The target was a peptidyl-prolyl cis-trans isomerase from Chitinophagaceae.

Target sequence: MKKFFLIALVAALFLSCSKNKCDYNECGIVAPSSEVASVQAYLTSNNITATQHCSGIFYAVDNPGSGKQPNGCSTVTVNYEGKLTNGTVFDHTSAGQPATFSLGDLITGFRNGAIQIKTGGKIHVYIPPSLGYGSRASGSIPANSILIFTIELVSVD

Starting minibinder sequence: MEYKLENPYIQEDFEEVVEKYGLSEEEKKELYELAQKLDKKYGKLLGEIESPETFLELLERVEEEEQ

Modelled complex:
Amino acid sequence: MKKFFLIALVAALFLSCSKNKCDYNECGIVAPSSEVASVQAYLTSNNITATQHCSGIFYAVDNPGSGKQPNGCSTVTVNYEGKLTNGTVFDHTSAGQPATFSLGDLITGFRNGAIQIKTGGKIHVYIPPSLGYGSRASGSIPANSILIFTIELVSVD
Amino acid sequence: MEYKLENPYIQEDFEEVVEKYGLSEEEKKELYELAQKLDKKYGKLLGEIESPETFLELLERVEEEEQ
């Protein structure tokens, strides 16, 4: 009985939803210069060469891929590993079990990184805190963490 | 901390829905079970959601996958 209220609420909202052409601006959210400097300092300390993106993420393309390229609204299937600057892995896909997401649902830094490669590609993405979880702590991720993702793009819908 | 979620954006959205719709403790528990499924699906990747309505749409999508 009480469950029907929540289900009815969700159903009503679903009926009003519609999708249009992707108009995502990957340069629309830009990390503060202090955060960009912190990521650059990490990269320099570890002898990592990476490209600075307009949003303030840095990325290094391991393999550009050759298939379909996603846009910021694409549904993609990926393998990924997320870690902190101290090497702690906080999230990853299991071997042989890639995950499928709409990029529009994901943290900005991951979204911006994933669209830089094509299907079959692999990329390292270095994400300033504001493009990840910002000042929010989340279990093993302290507040104001730089996030480091390795992304393999398995497919694009 | 009875209703803990790992993704901080999901945690915020859960709390916002509870407040906006004045959910009873039983309704809150039902929402939490749905939010846990979302938390499990997205792990640490789910980003900021702009509205409670969008959050409810995501919950519905995950619920449909369970059927």
């Amino acid at each position: 009985m009480k469950k029907f209220f929540l289900i009815a609420l969700v159903a009503a909202l679903f009926l009003s939803c519609s999708k249009n052409k992707c108009d995502y601006n990957e340069c629309g959210i830009v990390a503060p210069s202090s955060e960009v400097a912190s990521v650059q300092a990490y990269l320099t300390s570890n002898n990592i060469t990476a490209t600075q993106h307009c949003s303030g993420i840095f990325y290094a393309v391991d393999n550009p891929g050759s298939g379909k390229q996603p846009n910021g609204c694409s549904t993609v299937t990926v393998n990924y590993e997320g870690k902190l600057t101290n090497g702690t892995v906080f999230d990853h896909t299991s071997a042989g079990q890639p995950a499928t997401f709409s990029l529009g649902d994901l943290i900005t830094g991951f979204r911006n990184g994933a669209i830089q490669i094509k299907t079959g590609g692999k990329i390292h993405v270095y994400i300033p805190p504001s493009l990840g979880y910002g000042s929010r702590a989340s279990g093993s991720i302290p507040a104001n963490s730089i996030l480091i993702f390795t992304i393999e793009l398995v497919s694009v819908d | 901390m009875e209703y803990k979620l790992e993704n901080p954006y999901i945690q915020e959205d859960f709390e916002e829905v509870v407040e906006k719709y004045g959910l009873s403790e039983e309704e809150k528990k039902e929402l939490y079970e749905l939010a846990q499924k979302l938390d499990k699906k997205y792990g640490k990747l789910l980003g900021e959601i702009e509205s409670p309505e969008t959050f409810l749409e995501l919950l519905e999508r995950v619920e449909e996958e369970e059927q």

All structures, and all gains, losses and ties in binding, were computed rather than measured.

The first variant combined the binder changes L23M, L45M and E60D, a probable impairment. L45, in a binder loop, had rested among target Y80, F101, F110 and F149, its backbone hydrogen-bonded to target I107. L23 had touched target F5, and E60 target V10 and F14. The variant could not be placed reliably on the target. Flexible methionine may have suited the aromatic pocket less well than leucine, but the changes were not separated.

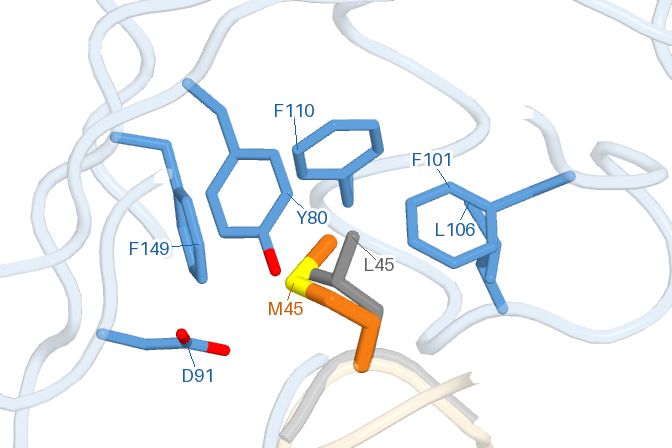
L45M near target Y80, F101, F110 and F149, with the old side chain gray, the new one orange and target residues blue. The close-ups each come from a single predicted structure, whose polar contacts are dashed; the text goes by what most predictions agree on, which may be fewer bonds.

Engagement of the target by the Y42N/L56F variant was predicted to wane sharply. Y42, in the binder's second helix, had lain against target F101, D105 and L106 and hydrogen-bonded to D105. L56, in the third helix, had met target L9, V10 and L13. No dependable binding geometry emerged. Losing the ring at 42 or adding bulk at 56 could each have been responsible.

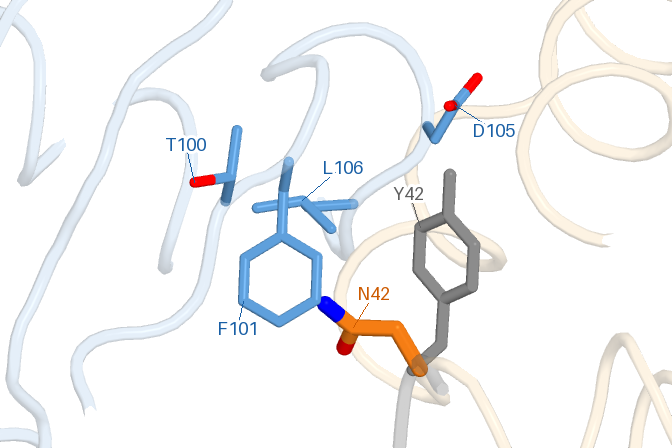
Y42N, laid onto the earlier design's pose, near target F101, D105 and L106.

The binder bearing L46E was predicted to engage the target far less tightly than the incumbent, still the starting design. Loop residue L46 had leaned on target D105, whereas the variant had no well-defined position on the target. The single change suggested that a carboxylate was poorly tolerated here, perhaps because it replaced a nonpolar contact with a like charge near the aspartate.

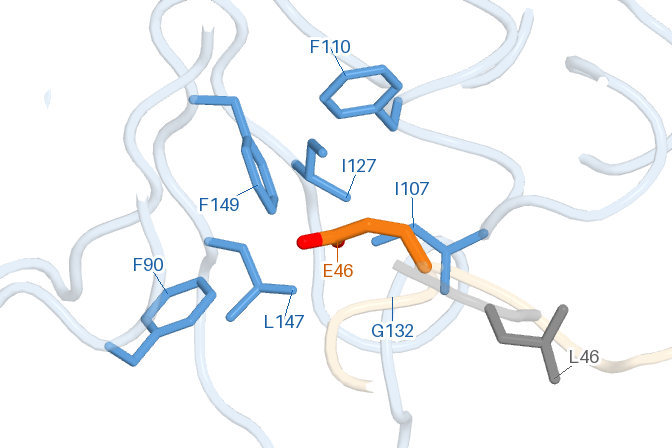
L46E, laid onto the earlier design's pose, near target F90, I107, F110 and F149.

E27R, L46D and L56Q together were a probable large impairment. Binder E27 had touched target F5, L46 target D105, and L56 three aliphatic target residues. Again the binding geometry was uncertain. The result agreed with an aversion to acid at 46, although the charge reversal at 27 or the polar amide at 56 may have contributed.

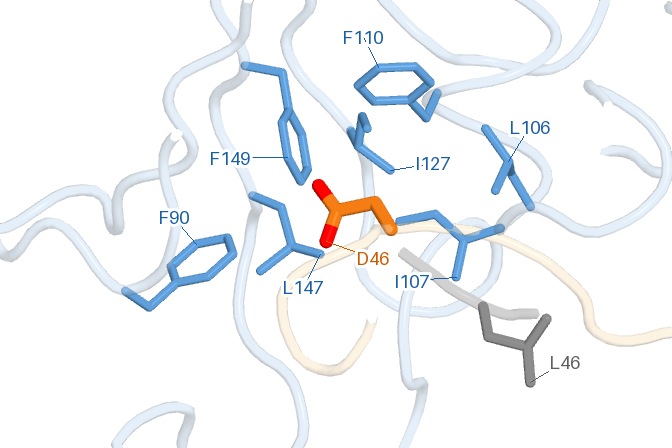
L46D, laid onto the earlier design's pose, near target F90, L106, I107 and F110.

Modelled engagement by the L23F/E63S variant intensified, and it became the incumbent. Loop position 23 lost its steady contact with target F5, and position 63, in the third helix, had none before or after. Elsewhere, the binder's L45 backbone gained a hydrogen bond to target Y133, while binder Y9 and Y21 lost contact with target R136 and L9, respectively. The new side chains' contacts did not explain the gain.

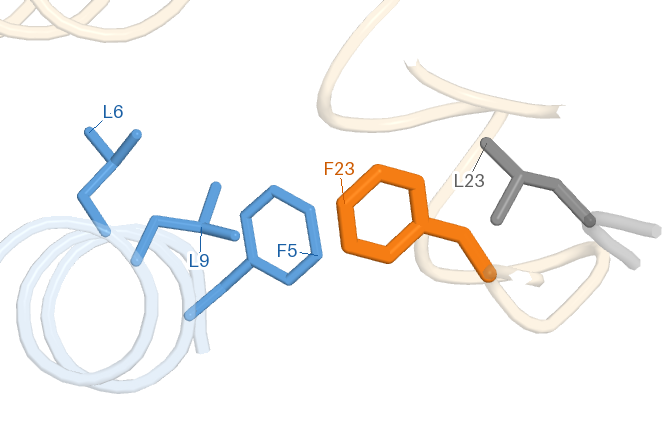
L23F near target F5, L6 and L9.

The binder bearing E57K was expected to engage the target more tightly than the incumbent, and the change was carried forward. E57, in the third helix, had had no regular partner, whereas lysine lay against target F14, plausibly through its long aliphatic stem. Binder K44 also gained contact with target G139, and binder R61 hydrogen-bonded to the target's T100 backbone, while binder N7 stopped resting on target Y133. The benefit may therefore have been partly indirect.

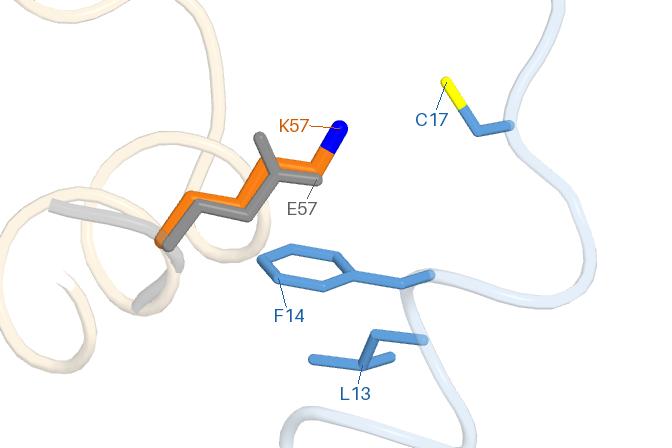
E57K near target L13, F14 and C17.

Y42H with S63E was a probable large impairment. Histidine kept tyrosine's contact with target F101, and the restored glutamate touched target I7. The binder's K44 backbone gained a hydrogen bond to target Y133, but three binder contacts disappeared: G43 with target S138, K44 with G139, and R61 with T100. These losses may have mattered, though neither change could be singled out as their cause.

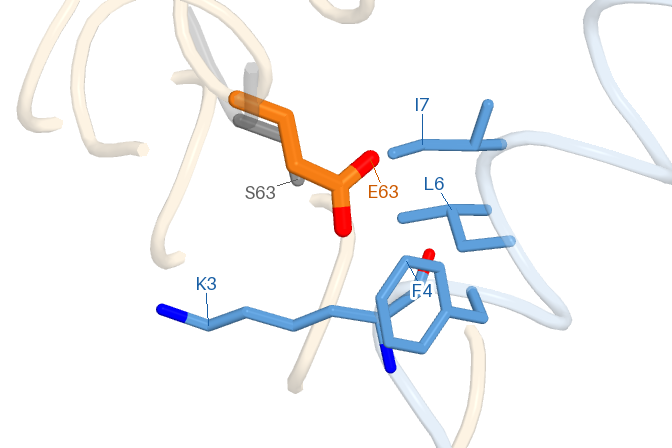
S63E near target K3, F4, L6 and I7.

Predicted engagement by the E26T/E30I/G47T variant fell steeply. In the binder's second helix, E26 had had no steady partner and E30 had touched target K2. Loop residue G47 had formed a backbone-to-backbone hydrogen bond with target D105. The variant could not be positioned with confidence. Glycine permits conformations that are difficult for β-branched threonine, so loop distortion was a plausible but unisolated cause.

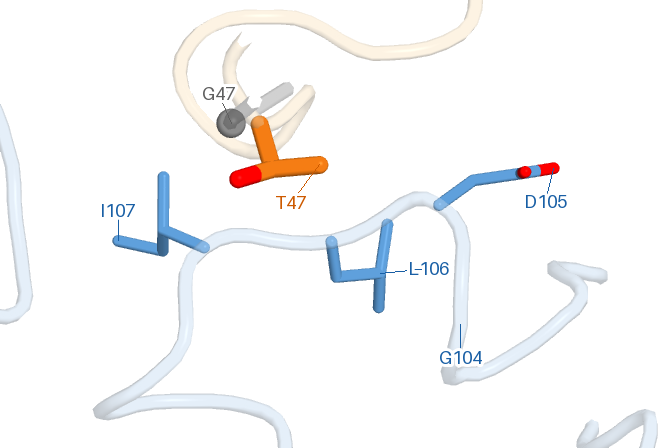
G47T near target G104, D105, L106 and I107.

The binder bearing L45P was computed to engage the target much less tightly than the incumbent. L45 had filled the pocket of target Y80, F101, L106, F110 and F149, with backbone hydrogen bonds to target I107 and Y133. No reliable complex was obtained with proline. Its shorter reach, constrained backbone and missing amide hydrogen probably compromised both the pocket contacts and the hydrogen bonding.

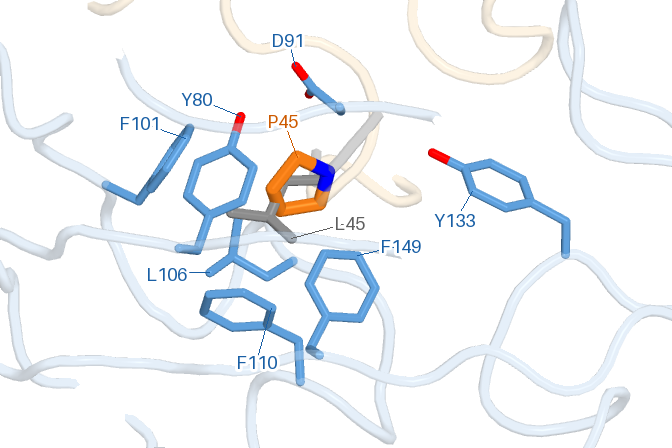
L45P near target Y80, F101, L106, F110, Y133 and F149.

E6N with K44W was a probable major setback. Binder loop position 6 traded contact with target G139 for a backbone hydrogen bond to target S138. K44 had lain along target F90, D91, S138, G139 and I141. Tryptophan kept all but G139, added Y133, and made backbone hydrogen bonds to D91 and Y133. Binder Y9 gained contacts with target G132 and R136, but binder G43, L45 and L46 each lost a backbone hydrogen bond. The bulky indole may have disturbed the loop while also removing a positive charge near D91, although E6N could have contributed.

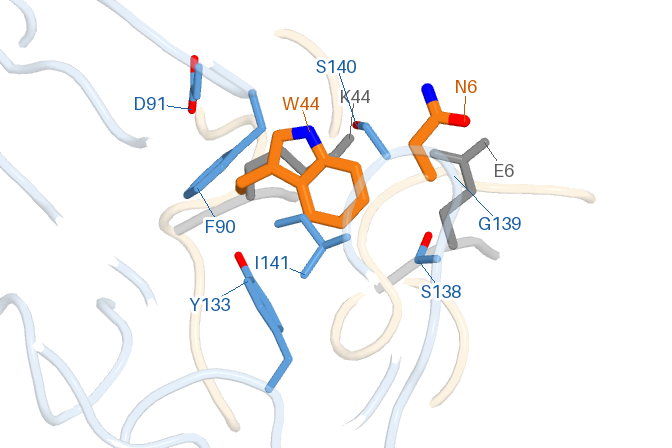
K44W and E6N near target F90, D91, Y133, S138, G139 and I141.

Engagement by the E12L/L45E/L58I variant was predicted to drop greatly. E12, in the binder's first helix, had formed a salt bridge with target R136, which leucine cannot do, and binder L58 had only grazed target D105. Glutamate at 45 put a charge on the residue that had occupied the hydrophobic pocket. The complex was poorly defined, and the cost of burying a carboxylate was a likely, though not isolated, explanation.

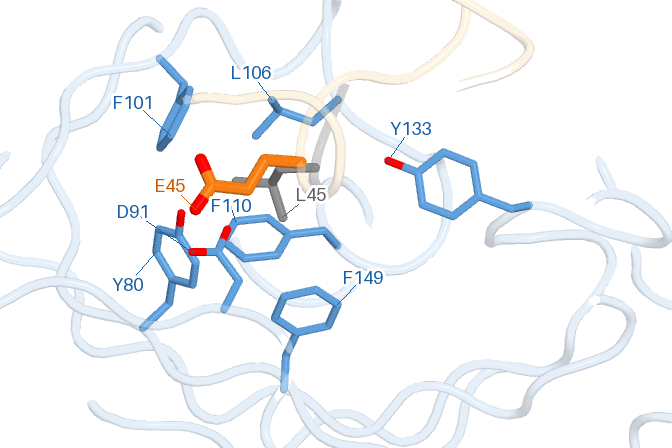
L45E, laid onto the earlier design's pose, near target Y80, F101, L106, F110 and F149.

The binder bearing L31K, L46I and L56I was predicted to engage the target about as tightly as the incumbent, which was retained. Position 31 lost a marginal contact with target L6, and position 56 lost contact with target L13. I46 no longer rested on target D105 but preserved the backbone hydrogen bond to target Y133. The lost contacts thus appeared dispensable, and position 46 accepted another aliphatic residue where acids had fared poorly.

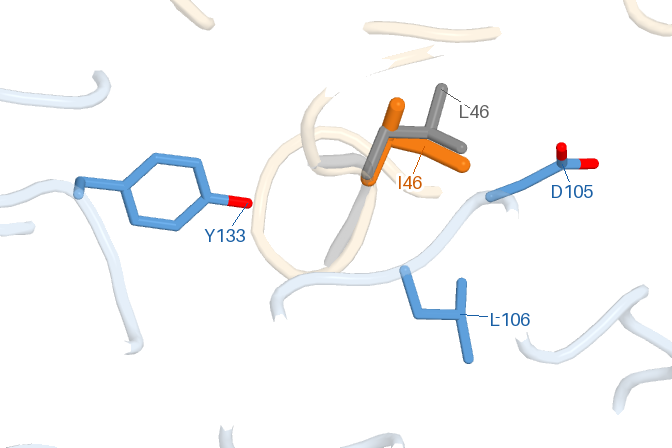
L46I near target D105, L106 and Y133.

E6R alone was a probable large impairment. Arginine touched target G139 as glutamate had, and the only loss was the contact between binder K44 and G139. So small a difference did not readily explain the outcome. A positive charge may have been unfavorable beside the target loop carrying R136.

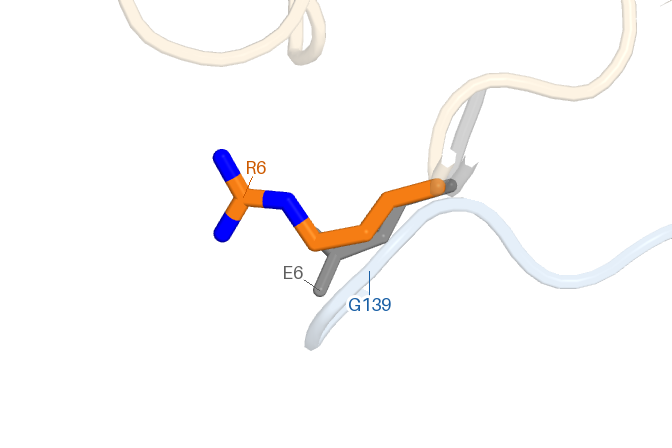
E6R beside target G139.

Computed engagement by the E6D/L45E variant waned markedly. Binder E6 had touched target G139 and L45 had occupied the aromatic pocket, but the variant found no dependable placement. Since aspartate conserved the charge at 6, this second poor result with L45E strengthened the inference that the pocket disfavored an acid.

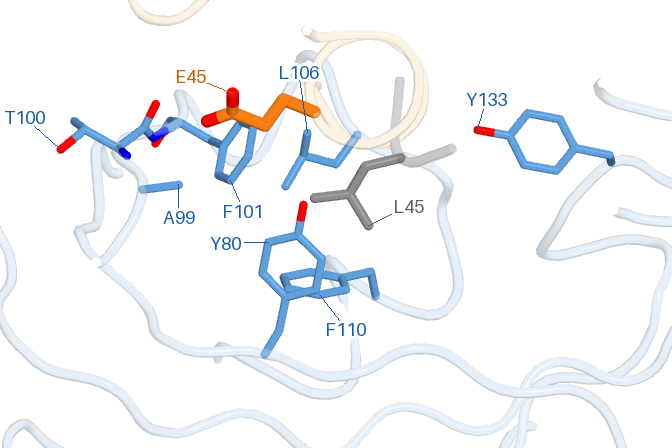
L45E, laid onto the earlier design's pose, near target Y80, F101, L106, F110 and Y133.

The binder bearing E12L, K57V and L58M was expected to engage the target far less tightly than the incumbent. The salt bridge from position 12 to target R136 dwindled to a glancing contact. Position 57 moved from target F14 to A8, A11 and A12, while 58 still only brushed target D105. The binder shifted, gaining hydrogen bonds through E6, Y9 and Y21 but losing those from its G43 backbone to target Y133 and S138. Removing the salt bridge or the lysine may have permitted the shift.

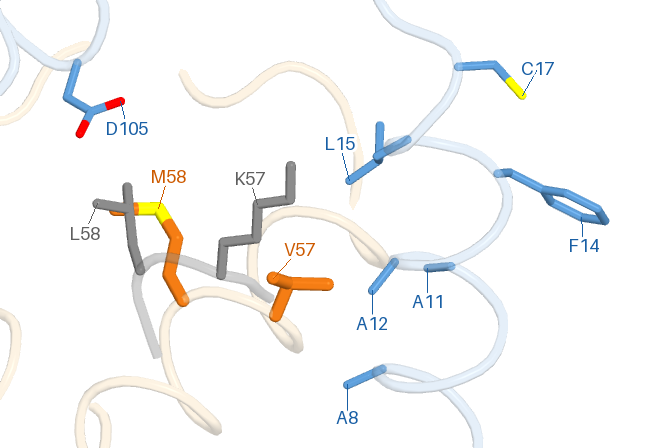
K57V and L58M near target A8, A11, A12, F14 and D105.

F23L, Y42H and L45I together were a probable improvement and gave the new incumbent. Binder F23 had by then lain against target F5 and L9, whereas the restored leucine made no steady contact. H42 kept the contact with target F101, and I45 kept all five pocket contacts and both backbone hydrogen bonds. Isoleucine may have fitted the pocket better, but the contacts did not identify the source of the gain. Y42H, earlier part of a large loss, was evidently acceptable in this combination.

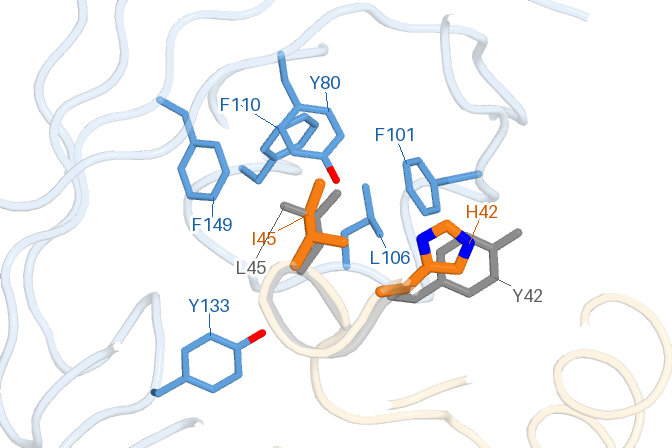
L45I and Y42H near target Y80, F101, L106, F110, Y133 and F149.

Modelled engagement by the E6L variant persisted essentially unchanged, and the incumbent was kept. Leucine maintained contact with target G139, while binder K44 lost contact with target S138 and G139. Position 6 therefore did not seem to need an acid. The result also suggested that arginine's charge or size, rather than the lost K44 contact, had caused the E6R penalty.

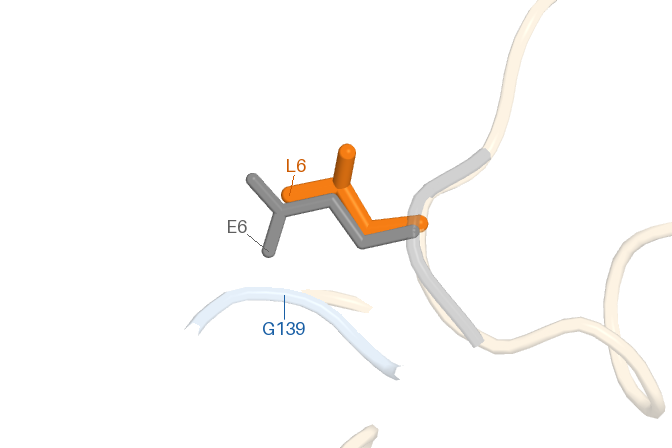
E6L beside target G139.

The best design overall was the F23L/Y42H/L45I variant, which differed from the start by Y42H, L45I, E57K and E63S. It was predicted to bind far better than the starting design, through a confidently modelled interface.

Final sequence: MEYKLENPYIQEDFEEVVEKYGLSEEEKKELYELAQKLDKKHGKILGEIESPETFLKLLERVSEEEQ

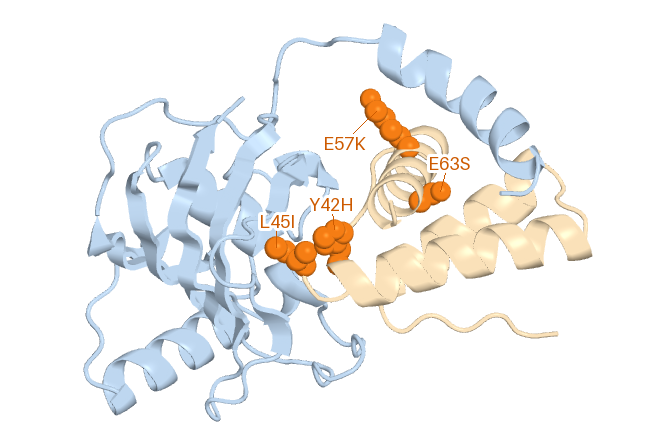
The final complex, with the target pale blue, the binder pale orange and side chains that differ from the start as orange spheres.

The predictions favored an interface centered on binder loop 43–47, with backbone hydrogen bonds to target D105, I107, Y133 and S138. Position 45 called for isoleucine or leucine in the pocket of target Y80, F101, L106, F110 and F149, and position 46 for an aliphatic residue. On evidence from combined changes only, the predictions also favored a ring at 42 against target F101, lysine at 44 beside target F90 and D91, glycine at 47, and glutamate at 12 paired with target R136. Binder N7, P8 and Y9 further covered target Y133. Lysine was preferred to glutamate at 57, despite having no steady contact in the final model. The clearest things to avoid were proline at 45, acids at 45 or 46, and arginine at 6.